# Fitting a minibinder to a bacterial N-glycosidase

The binder covers a mostly helical patch on a bacterial N-glycosidase, where leucines and a proline form a nonpolar floor bordered by glutamines and glutamates. All structures and outcomes here are computed predictions, untested by experiment.

Target sequence: MSRSSSQSERFLFFYRDASPFSQWYPASFELEGQQFTSAEQYMMYGKAQLFGDRDIAARILQADHPRQQKALGRQIQRFDDELWNREAKNIVYRGNHAKFTQNPELLLVLLATAGQTLVEASPTDRIWGIGLSEDDPRIHQRATWRGTNWLGEVLTQLREDLLSQV

Starting binder, 79 residues: DKDEEKLIKLIKKFLQLIKKLSKAKDKKERKELKKKATKSAEEIKKGAKNVSDNEDLRRIVKAVLRYFKKILRKVKKKQ

Modelled complex:
């Protein structure tokens, strides 16, 4: 994963629903017998399923926009931070695997980033993003990031898994 | 590099053919799209030889060709 020199590591920054790498980007895919319209919808559906909240899971499938789906995800009954933190990256990986492998134009966009580390430049998300916006000079060095970049890590790993398959 | 740009354009057209193939319901249309995609895959393989010093692009070609094989399997199952 990591490179031997921070100056040799190349970053590709992305943020918000205009980017193909965003969880909010519109993309149709099928997974677990259900249709999804974004990676966010699958993420929130998977979160509801993880905690057995069938009512919220059904409402997430009916919601038309990621904003609504995310809001429903905050209402999940019996939510447990520890369990979610253990499973969240796997759930996000599965959703993005389906998103990118079922949409060939997006697959090429992802594969074409080879050689670069994907980074979510979100000024407000310190877990899935780096807690910094694209115009902040601190984005260019890992040592100055303010978040863990879990989404960027998942997407970078997904790309590498797809490139390394025989 | 003009060889790299040409190959990327070929890959884009190839993926559009694969998308059409995966959605095609008519048997004659599927046969024609499969034929076109197979020819496009051979052009991509040939073009990849002209970019031998670009390891990332060659990795992309391999991944895209594996993706095509997976799509061919899914099309067969739907028949």
């Amino acid at each position: 994963m990591s490179r031997s020199s921070s100056q040799s590591e190349r970053f590709l920054f992305f943020y918000r629903d205009a980017s193909p790498f965003s969880q909010w980007y519109p993309a149709s895919f099928e997974l677990e017998g259900q249709q999804f319209t974004s990676a966010e919808q699958y993420m929130m559906y998977g979160k509801a399923q993880l905690f057995g909240d069938r009512d919220i899971a059904a409402r997430i499938l009916q919601a038309d926009h990621p904003r609504q789906q995310k809001a429903l995800g905050r209402q999940i009954q019996r939510f447990d931070d520890e369990l979610w933190n253990r499973e969240a990256k796997n759930i996000v990986y599965r959703g993005n695997h389906a998103k990118f492998t079922q949409n060939p134009e997006l697959l090429l966009v992802l594969l074409a980033t080879a050689g670069q580390t994907l980074v979510e430049a979100s000024p407000t998300d310190r877990i899935w993003g780096i807690g910094l916006s694209e115009d902040d000079p601190r984005i260019h060095q890992r040592a100055t990031w303010r978040g863990t970049n879990w989404l960027g890590e998942v997407l970078t790993q997904l790309r590498e898994d797809l490139l390394s398959q025989v | 590099d003009k060889d790299e740009e040409k190959l990327i354009k070929l890959i884009k057209k190839f993926l559009q053919l694969i998308k059409k193939l995966s959605k095609a319901k008519d048997k004659k249309e599927r046969k024609e799209l499969k034929k076109k995609a197979t020819k496009s895959a051979e052009e991509i393989k040939k073009g990849a030889k002209n970019v031998s010093d670009n390891e990332d692009l060659r990795r992309i070609v391999k991944a895209v060709l594996r993706y095509f094989k997976k799509i061919l399997r899914k099309v067969k199952k739907k028949q």

The binder's helix 1 lies over target P104 and L108, while its helix 3 reaches target L107, L111 and the stretch from L162 to V166. Each round edits the incumbent, the best design so far, and edits carry forward only when the variant replaces it.

## Helix 3 and the surface around target L163

Binder R59 forms a salt bridge with target E160, and both it and binder A63 rest on target L163. Is predicted binding preserved, improved, or reduced following R59→E/A63→I? Greatly reduced, with no reliable placement of the binder. Glutamate may repel target E160, though its effect cannot be separated from that of the bulkier isoleucine.

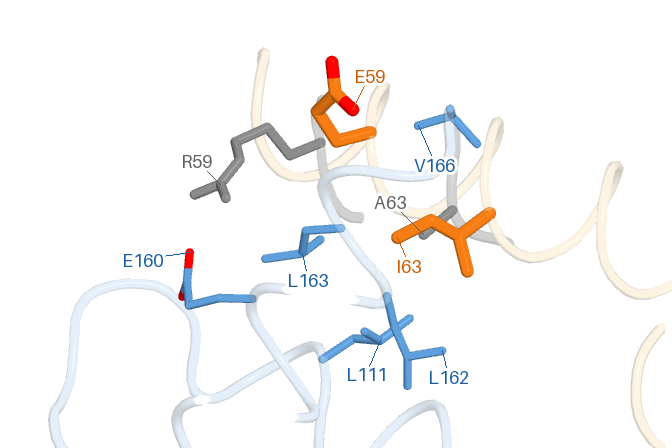
R59→E/A63→I beside target L111, E160 and L163, with old side chains in gray, new ones in orange and target residues in blue. In every panel, a dashed line is a polar contact in that particular model; the text counts only contacts that most of the models share.

R59→W/A63→N changes the same neighbors of target L163. Which is predicted to bind more tightly, this variant or the incumbent? The incumbent, by far. The variant's position is uncertain, but tryptophan cannot form a salt bridge, and asparagine may be too polar to sit against leucine.

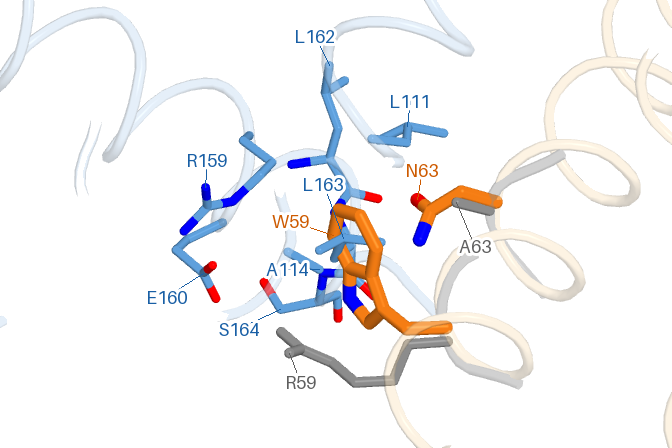
R59→W/A63→N laid onto the incumbent's pose, near target L111, E160 and L163.

Binder D56 touches target A114, while binder Y67 lies against target P104 and L107 and hydrogen-bonds to the backbone of T101. Does D56→A/Y67→T leave predicted binding intact? No, it impairs it severely, and no convincing complex emerges. Both side chains shrink, and the loss of tyrosine's reach and broad ring is one plausible cause.

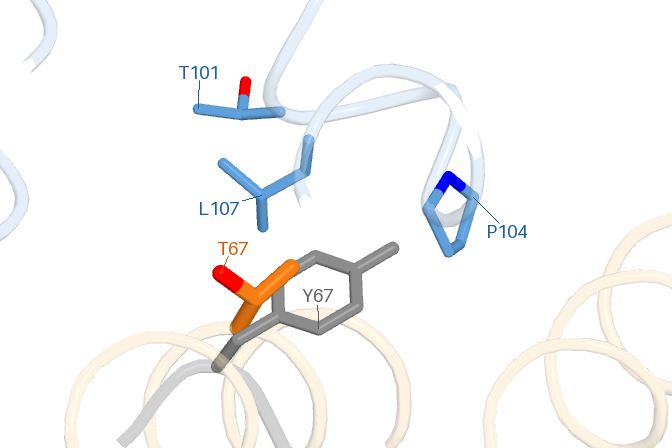
Y67→T beside target T101, P104 and L107.

R59→K alone changes the binder's partner for target E160 and L163. Would you keep this variant or drop it? Drop it; predicted binding suffers, and the binder's placement becomes doubtful. Lysine keeps the positive charge, so arginine's longer reach or flat guanidinium group seems to matter in this design.

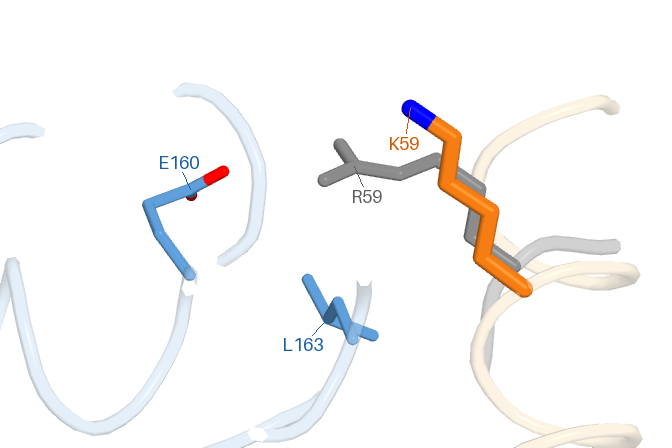
R59→K beside target E160 and L163.

## Helix 1 and the polar borders

Binder K12 touches target L108, and binder K19 lies on target P104 while pairing with E105. Does K12→P/K19→Y help, hurt, or make no difference to predicted binding? It hurts badly, leaving no dependable pose. Proline probably disturbs helix 1, and tyrosine gives up the charge pairing; either could contribute.

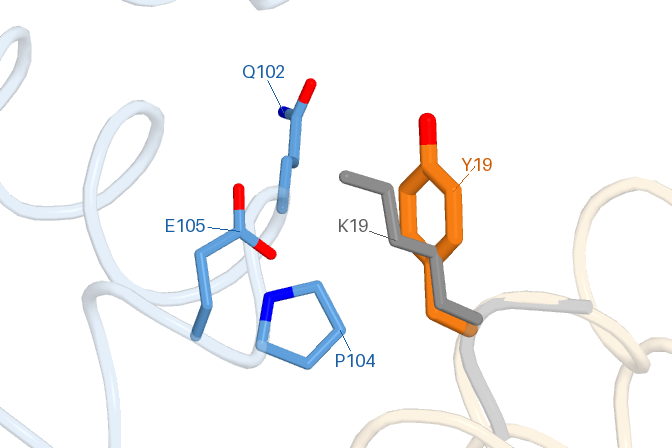
K19→Y laid onto the incumbent's pose, near target Q102, P104 and E105.

Binder I11 touches target L108, and binder K19 meets target P104 and E105. Binder R66 hydrogen-bonds to the target backbone at L162, L163 and Q165 and leans on Q165 and V166. Is modelled binding preserved, improved, or reduced following I11→L/K19→R/R66→I? Reduced. Binder L11 still touches target L108, and binder R19 stays on target P104 but trades the salt bridge for a hydrogen bond to N103. Binder I66 retains the packing without the backbone hydrogen bonds, a likely cost that this round does not isolate.

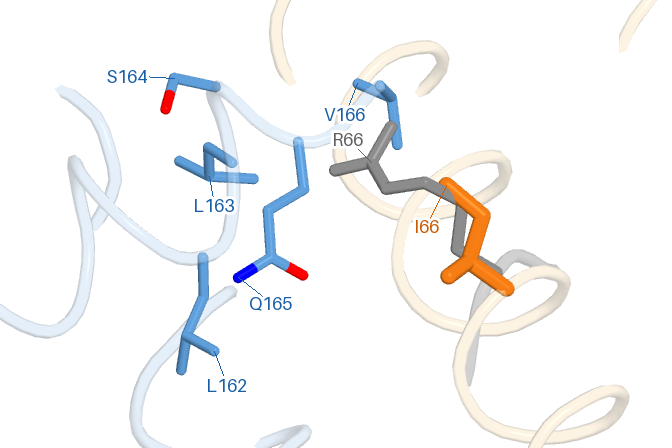
R66→I beside the target stretch from L162 to V166.

Binder K12 rests on target L108, and binder V64 grazes target L111. Compare K12→L/V64→A with the incumbent: which is expected to bind more tightly? The incumbent. The variant has no trustworthy pose, so contacts cannot explain the decline, although alanine might leave a gap beside helix 3.

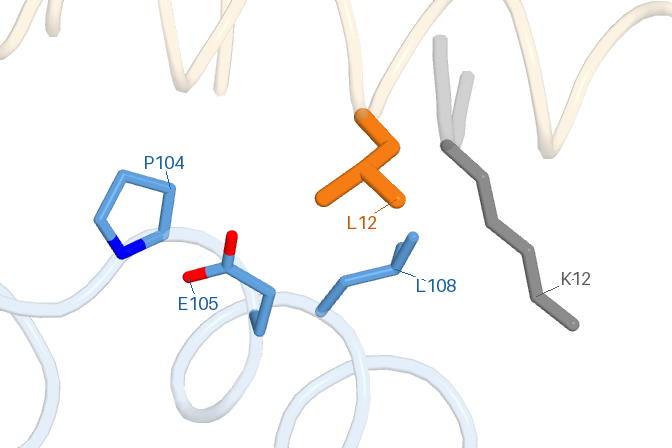
K12→L beside target P104, E105 and L108.

Binder K19 meets target P104 and E105, whereas binder S22 has no consistent target contact. Does K19→R/S22→Q leave predicted binding intact? Yes, and it improves it, making this variant the incumbent. Binder R19 keeps both of lysine's contacts and adds packing and a hydrogen bond with target N103, while binder Q22 just brushes target Q102 and P104. Longer polar side chains seem to reach this border better, though neither edit can take sole credit.

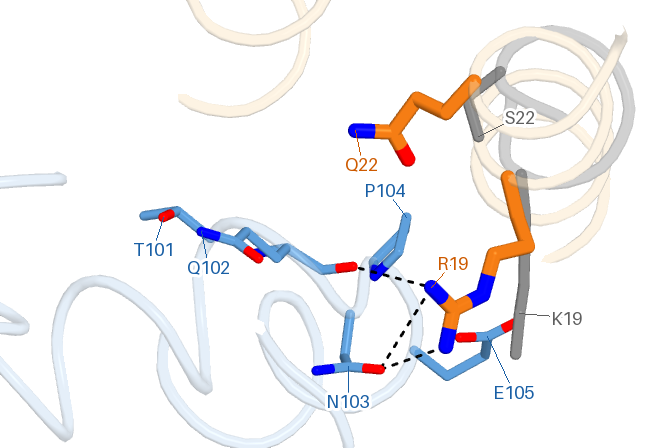
K19→R/S22→Q beside target Q102, N103, P104 and E105.

## The contact faces of both helices

Binder R19 now engages target N103, P104 and E105, binder D56 touches target A114, and binder Y67 meets target T101, P104 and L107. Would you keep R19→E/D56→E/Y67→L or drop it? Drop it; predicted binding suffers greatly, and the complex is poorly defined. Binder E19 may repel target E105, and leucine cannot supply tyrosine's hydrogen bond.

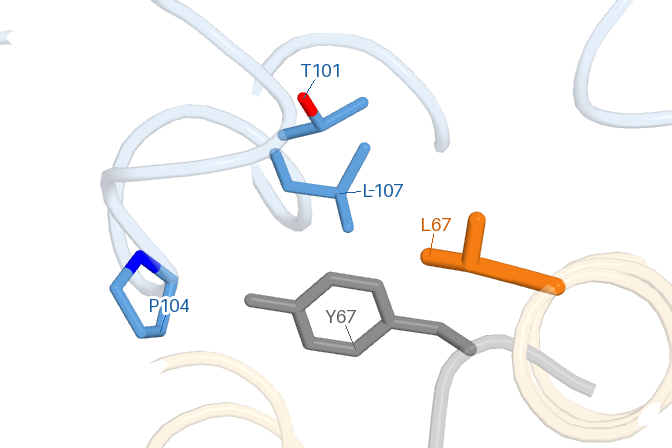
Y67→L beside target T101, P104 and L107.

Binder K12 touches target L108, binder R59 pairs with target E160, and binder R66 holds the target backbone around L163. How would you rate K12→Q/R59→F/R66→I: helpful, harmful, or neutral? Very harmful to computed binding, with no clear docking position. Removing these positive side chains sacrifices both the salt bridge and the backbone hydrogen bonds, which may be too much at once.

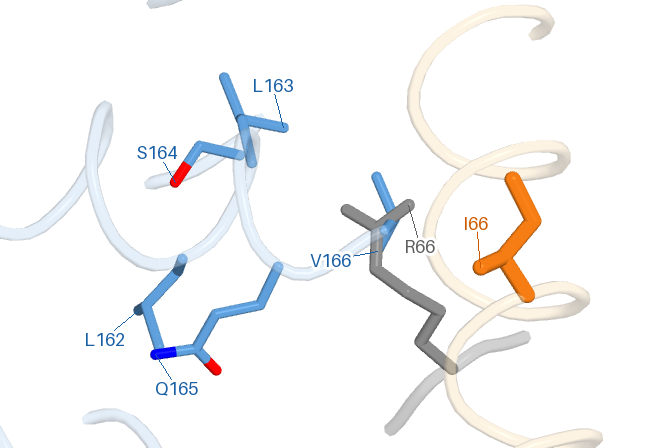
R66→I near target L162, L163, Q165 and V166.

Binder I18 only skims target P104, and binder L65 makes no lasting target contact. Is predicted binding preserved, improved, or reduced following I18→T/L65→D? Sharply reduced, and the binder cannot be placed with confidence. Such sparse contacts do not explain the loss. Replacing nonpolar side chains with polar or charged ones may instead weaken the binder's own helical bundle.

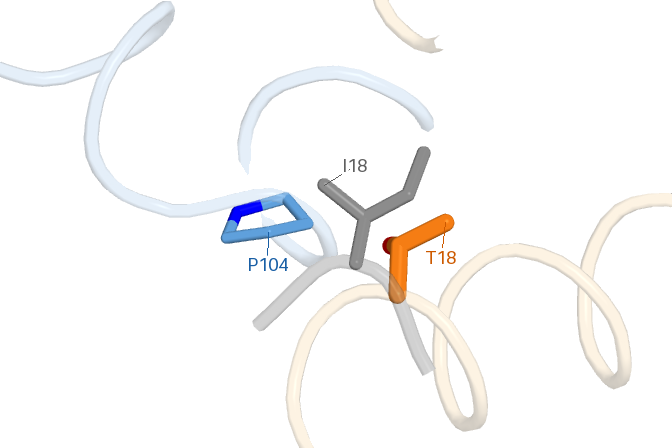
I18→T beside target P104.

Binder L15 sits on target P104 and L108, binder R59 meets target E160 and L163, and binder V64 grazes target L111. Between L15→F/R59→Y/V64→Y and the incumbent, which has the tighter predicted binding? The incumbent, by a wide margin. No reliable arrangement appears for the variant, perhaps because the aromatic rings crowd the interface while the salt bridge is also lost.

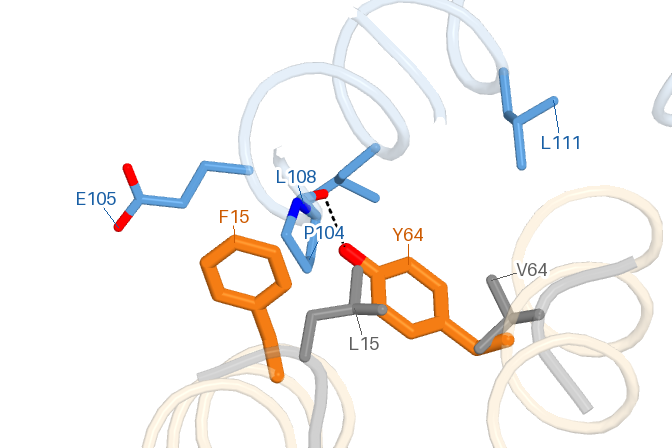
L15→F/V64→Y beside target P104, L108 and L111.

Binder L15 covers target P104 and L108, and binder I60 rests against target L111. Does L15→Y/I60→L leave modelled binding intact? No, it impairs it heavily, and the pose is unresolved. Tyrosine may be too large here, as phenylalanine may be in the previous round, but the changed branching at binder position 60 could also matter.

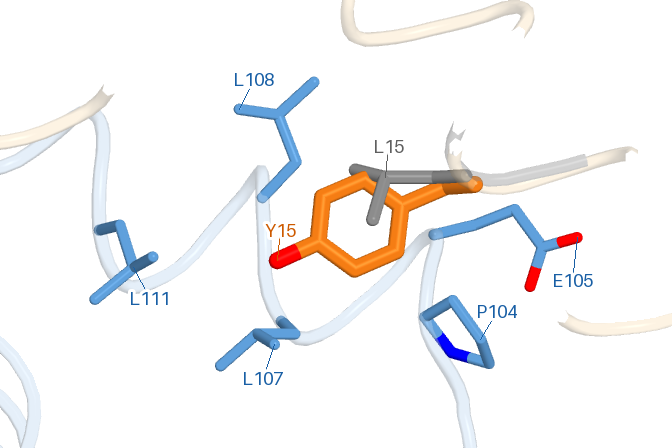
L15→Y laid onto the incumbent's pose, near target P104, L107 and L108.

Binder R59 pairs with target E160, while binder R66 and Y67 hydrogen-bond to the target backbone around L163 and at T101, respectively. Would you keep R59→E/R66→F/Y67→A or drop it? Drop it; expected binding falls steeply, with no credible complex. None of the new side chains can reproduce those polar interactions, which probably leaves helix 3 poorly anchored.

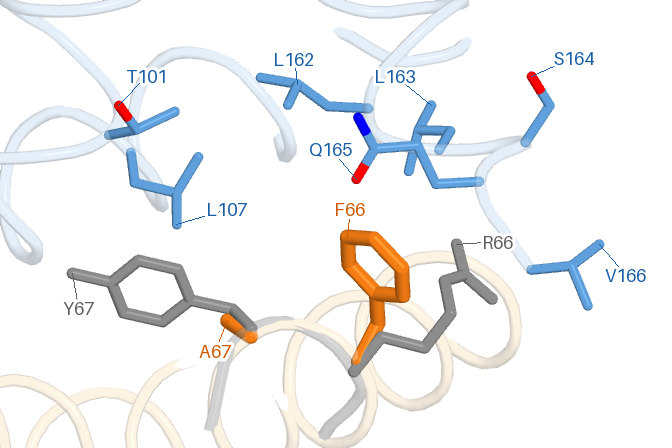
R66→F/Y67→A laid onto the incumbent's pose, near target T101, L107, L163 and Q165.

Binder D56 touches target A114, and binder R66 reaches the target backbone at L162, L163 and Q165. Does D56→E/R66→N help, hurt, or leave predicted binding unchanged? It hurts greatly, and the binder's location is uncertain. Asparagine can donate hydrogen bonds but may be too short to stand in for arginine; the longer acid at binder position 56 may share the blame.

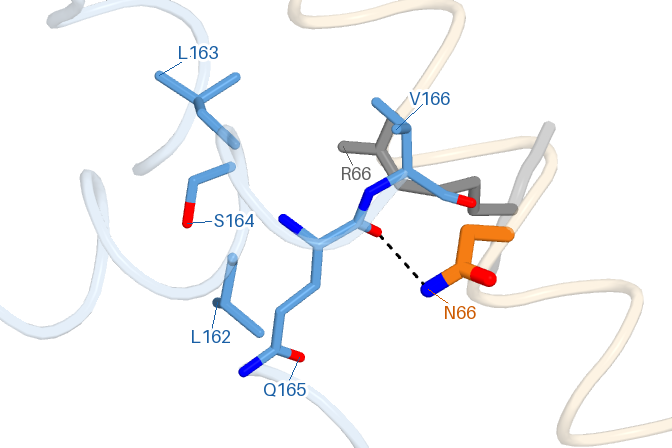
R66→N beside target L162, L163, Q165 and V166.

## The leucine floor

Binder A63 touches target L163. Is predicted binding preserved, improved, or reduced following A63→V? Greatly improved, and the variant becomes the incumbent. Binder V63 reaches target L111, L162 and V166 as well as L163, suggesting that it fills a nonpolar hollow that alanine leaves partly empty. The earlier isoleucine and asparagine both come with edits to binder R59, so neither is a clean test of this position.

Elsewhere, binder I18 and Q22 settle against target P104, and Q22 hydrogen-bonds to the backbone of target Q102. Binder R66 loses its hydrogen bond to target L162, and binder R59 leaves target E160 and L163. That salt bridge is evidently dispensable in this arrangement.

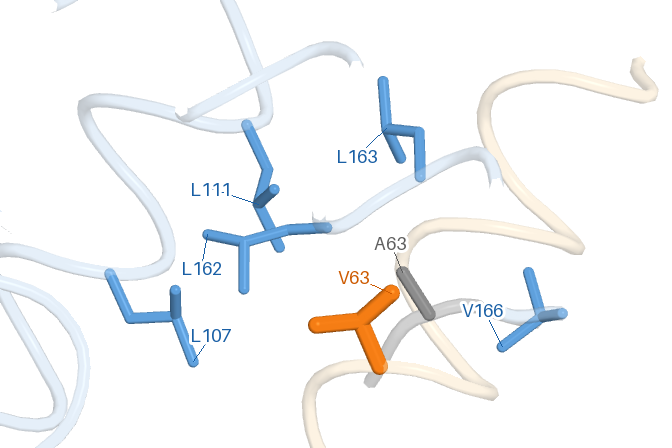
A63→V among target L107, L111, L162, L163 and V166.

Binder L15 lies on target P104 and L108, while binder L10 and R58 have no regular target partners. Compare L10→H/L15→A/R58→Q with the incumbent: which is predicted to bind more tightly? The variant, which takes over as incumbent. Binder A15 still touches target P104 and L108, binder F68 gains target L108, and binder I71 gains target Q102 and P104. Meanwhile, binder K12 leaves target L108, and binder R19 loses its hydrogen bond to target N103 and its contact with P104. The smaller alanine may let helix 3 move closer, although the other edits could contribute indirectly.

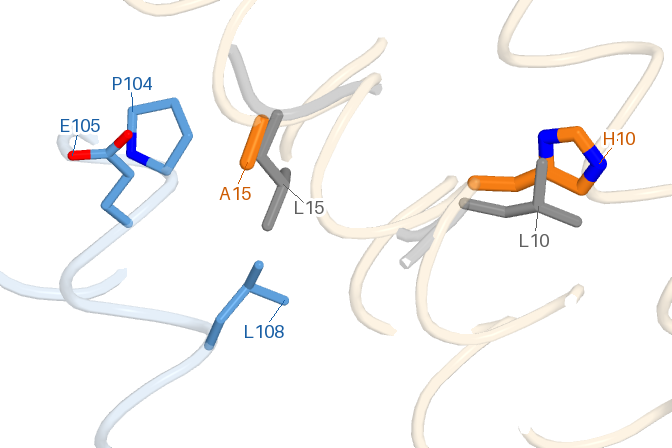
L10→H/L15→A with target P104, E105 and L108.

Binder V64 makes only glancing contact with target L108 and L111. Does V64→L leave predicted binding intact? No, it impairs it, and the incumbent stays. Binder L64 presses against target L107, L108 and L111, and binder R59 regains target L163. However, binder A15, V63 and Y67 lose contact with target L108, L107 and H97, respectively. Leucine seems to gain its own packing at its neighbors' expense.

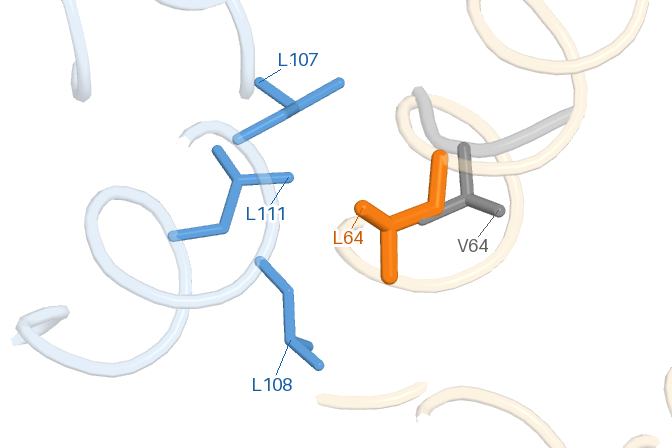
V64→L beside target L107, L108 and L111.

## The whole interface

The best design carries L10→H/L15→A/K19→R/S22→Q/R58→Q/A63→V. Its predicted binding is far better than the starting design's, and its interface is modelled with confidence.

Final sequence: DKDEEKLIKHIKKFAQLIRKLQKAKDKKERKELKKKATKSAEEIKKGAKNVSDNEDLQRIVKVVLRYFKKILRKVKKKQ

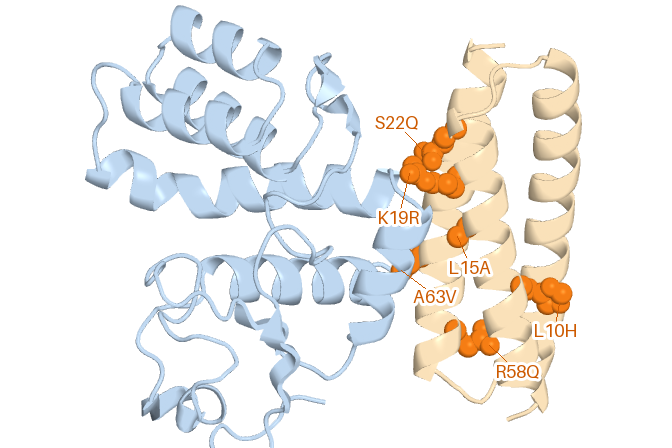
The final complex, with the target in pale blue, the binder in pale orange and side chains that differ from the start as orange spheres.

The predictions favor a closely fitted nonpolar center on helix 3. Valine at binder position 63 has the clearest support, and in the final design it meets target L107, L111, L162 and L163. Around it, binder I60 covers target L111, the ring of binder Y67 meets target H97, T101, L107 and L162, and binder F68 and I71 extend the packing across target P104. On helix 1, binder I11, a small A15 and I18 together cover target L108 and P104.

At the borders, the predictions favor long polar side chains. Binder Q22 hydrogen-bonds to the backbone of target Q102, binder R66 hydrogen-bonds to target Q165, and binder K74 forms a salt bridge with target E30. Binder R59 and K62 lie against target V166. Binder R19 arrives in a favorable pair of edits but is not among the final design's main contacts.

The predictions disfavor leucine at binder position 64 and, in the starting design, lysine at 59. Combined edits also argue, less directly, against aromatic rings at binder position 15, proline within helix 1, acids at 19, 59 or 65, and replacing R66 or Y67. Extra bulk appears useful against this target only where it fills space without displacing neighboring contacts.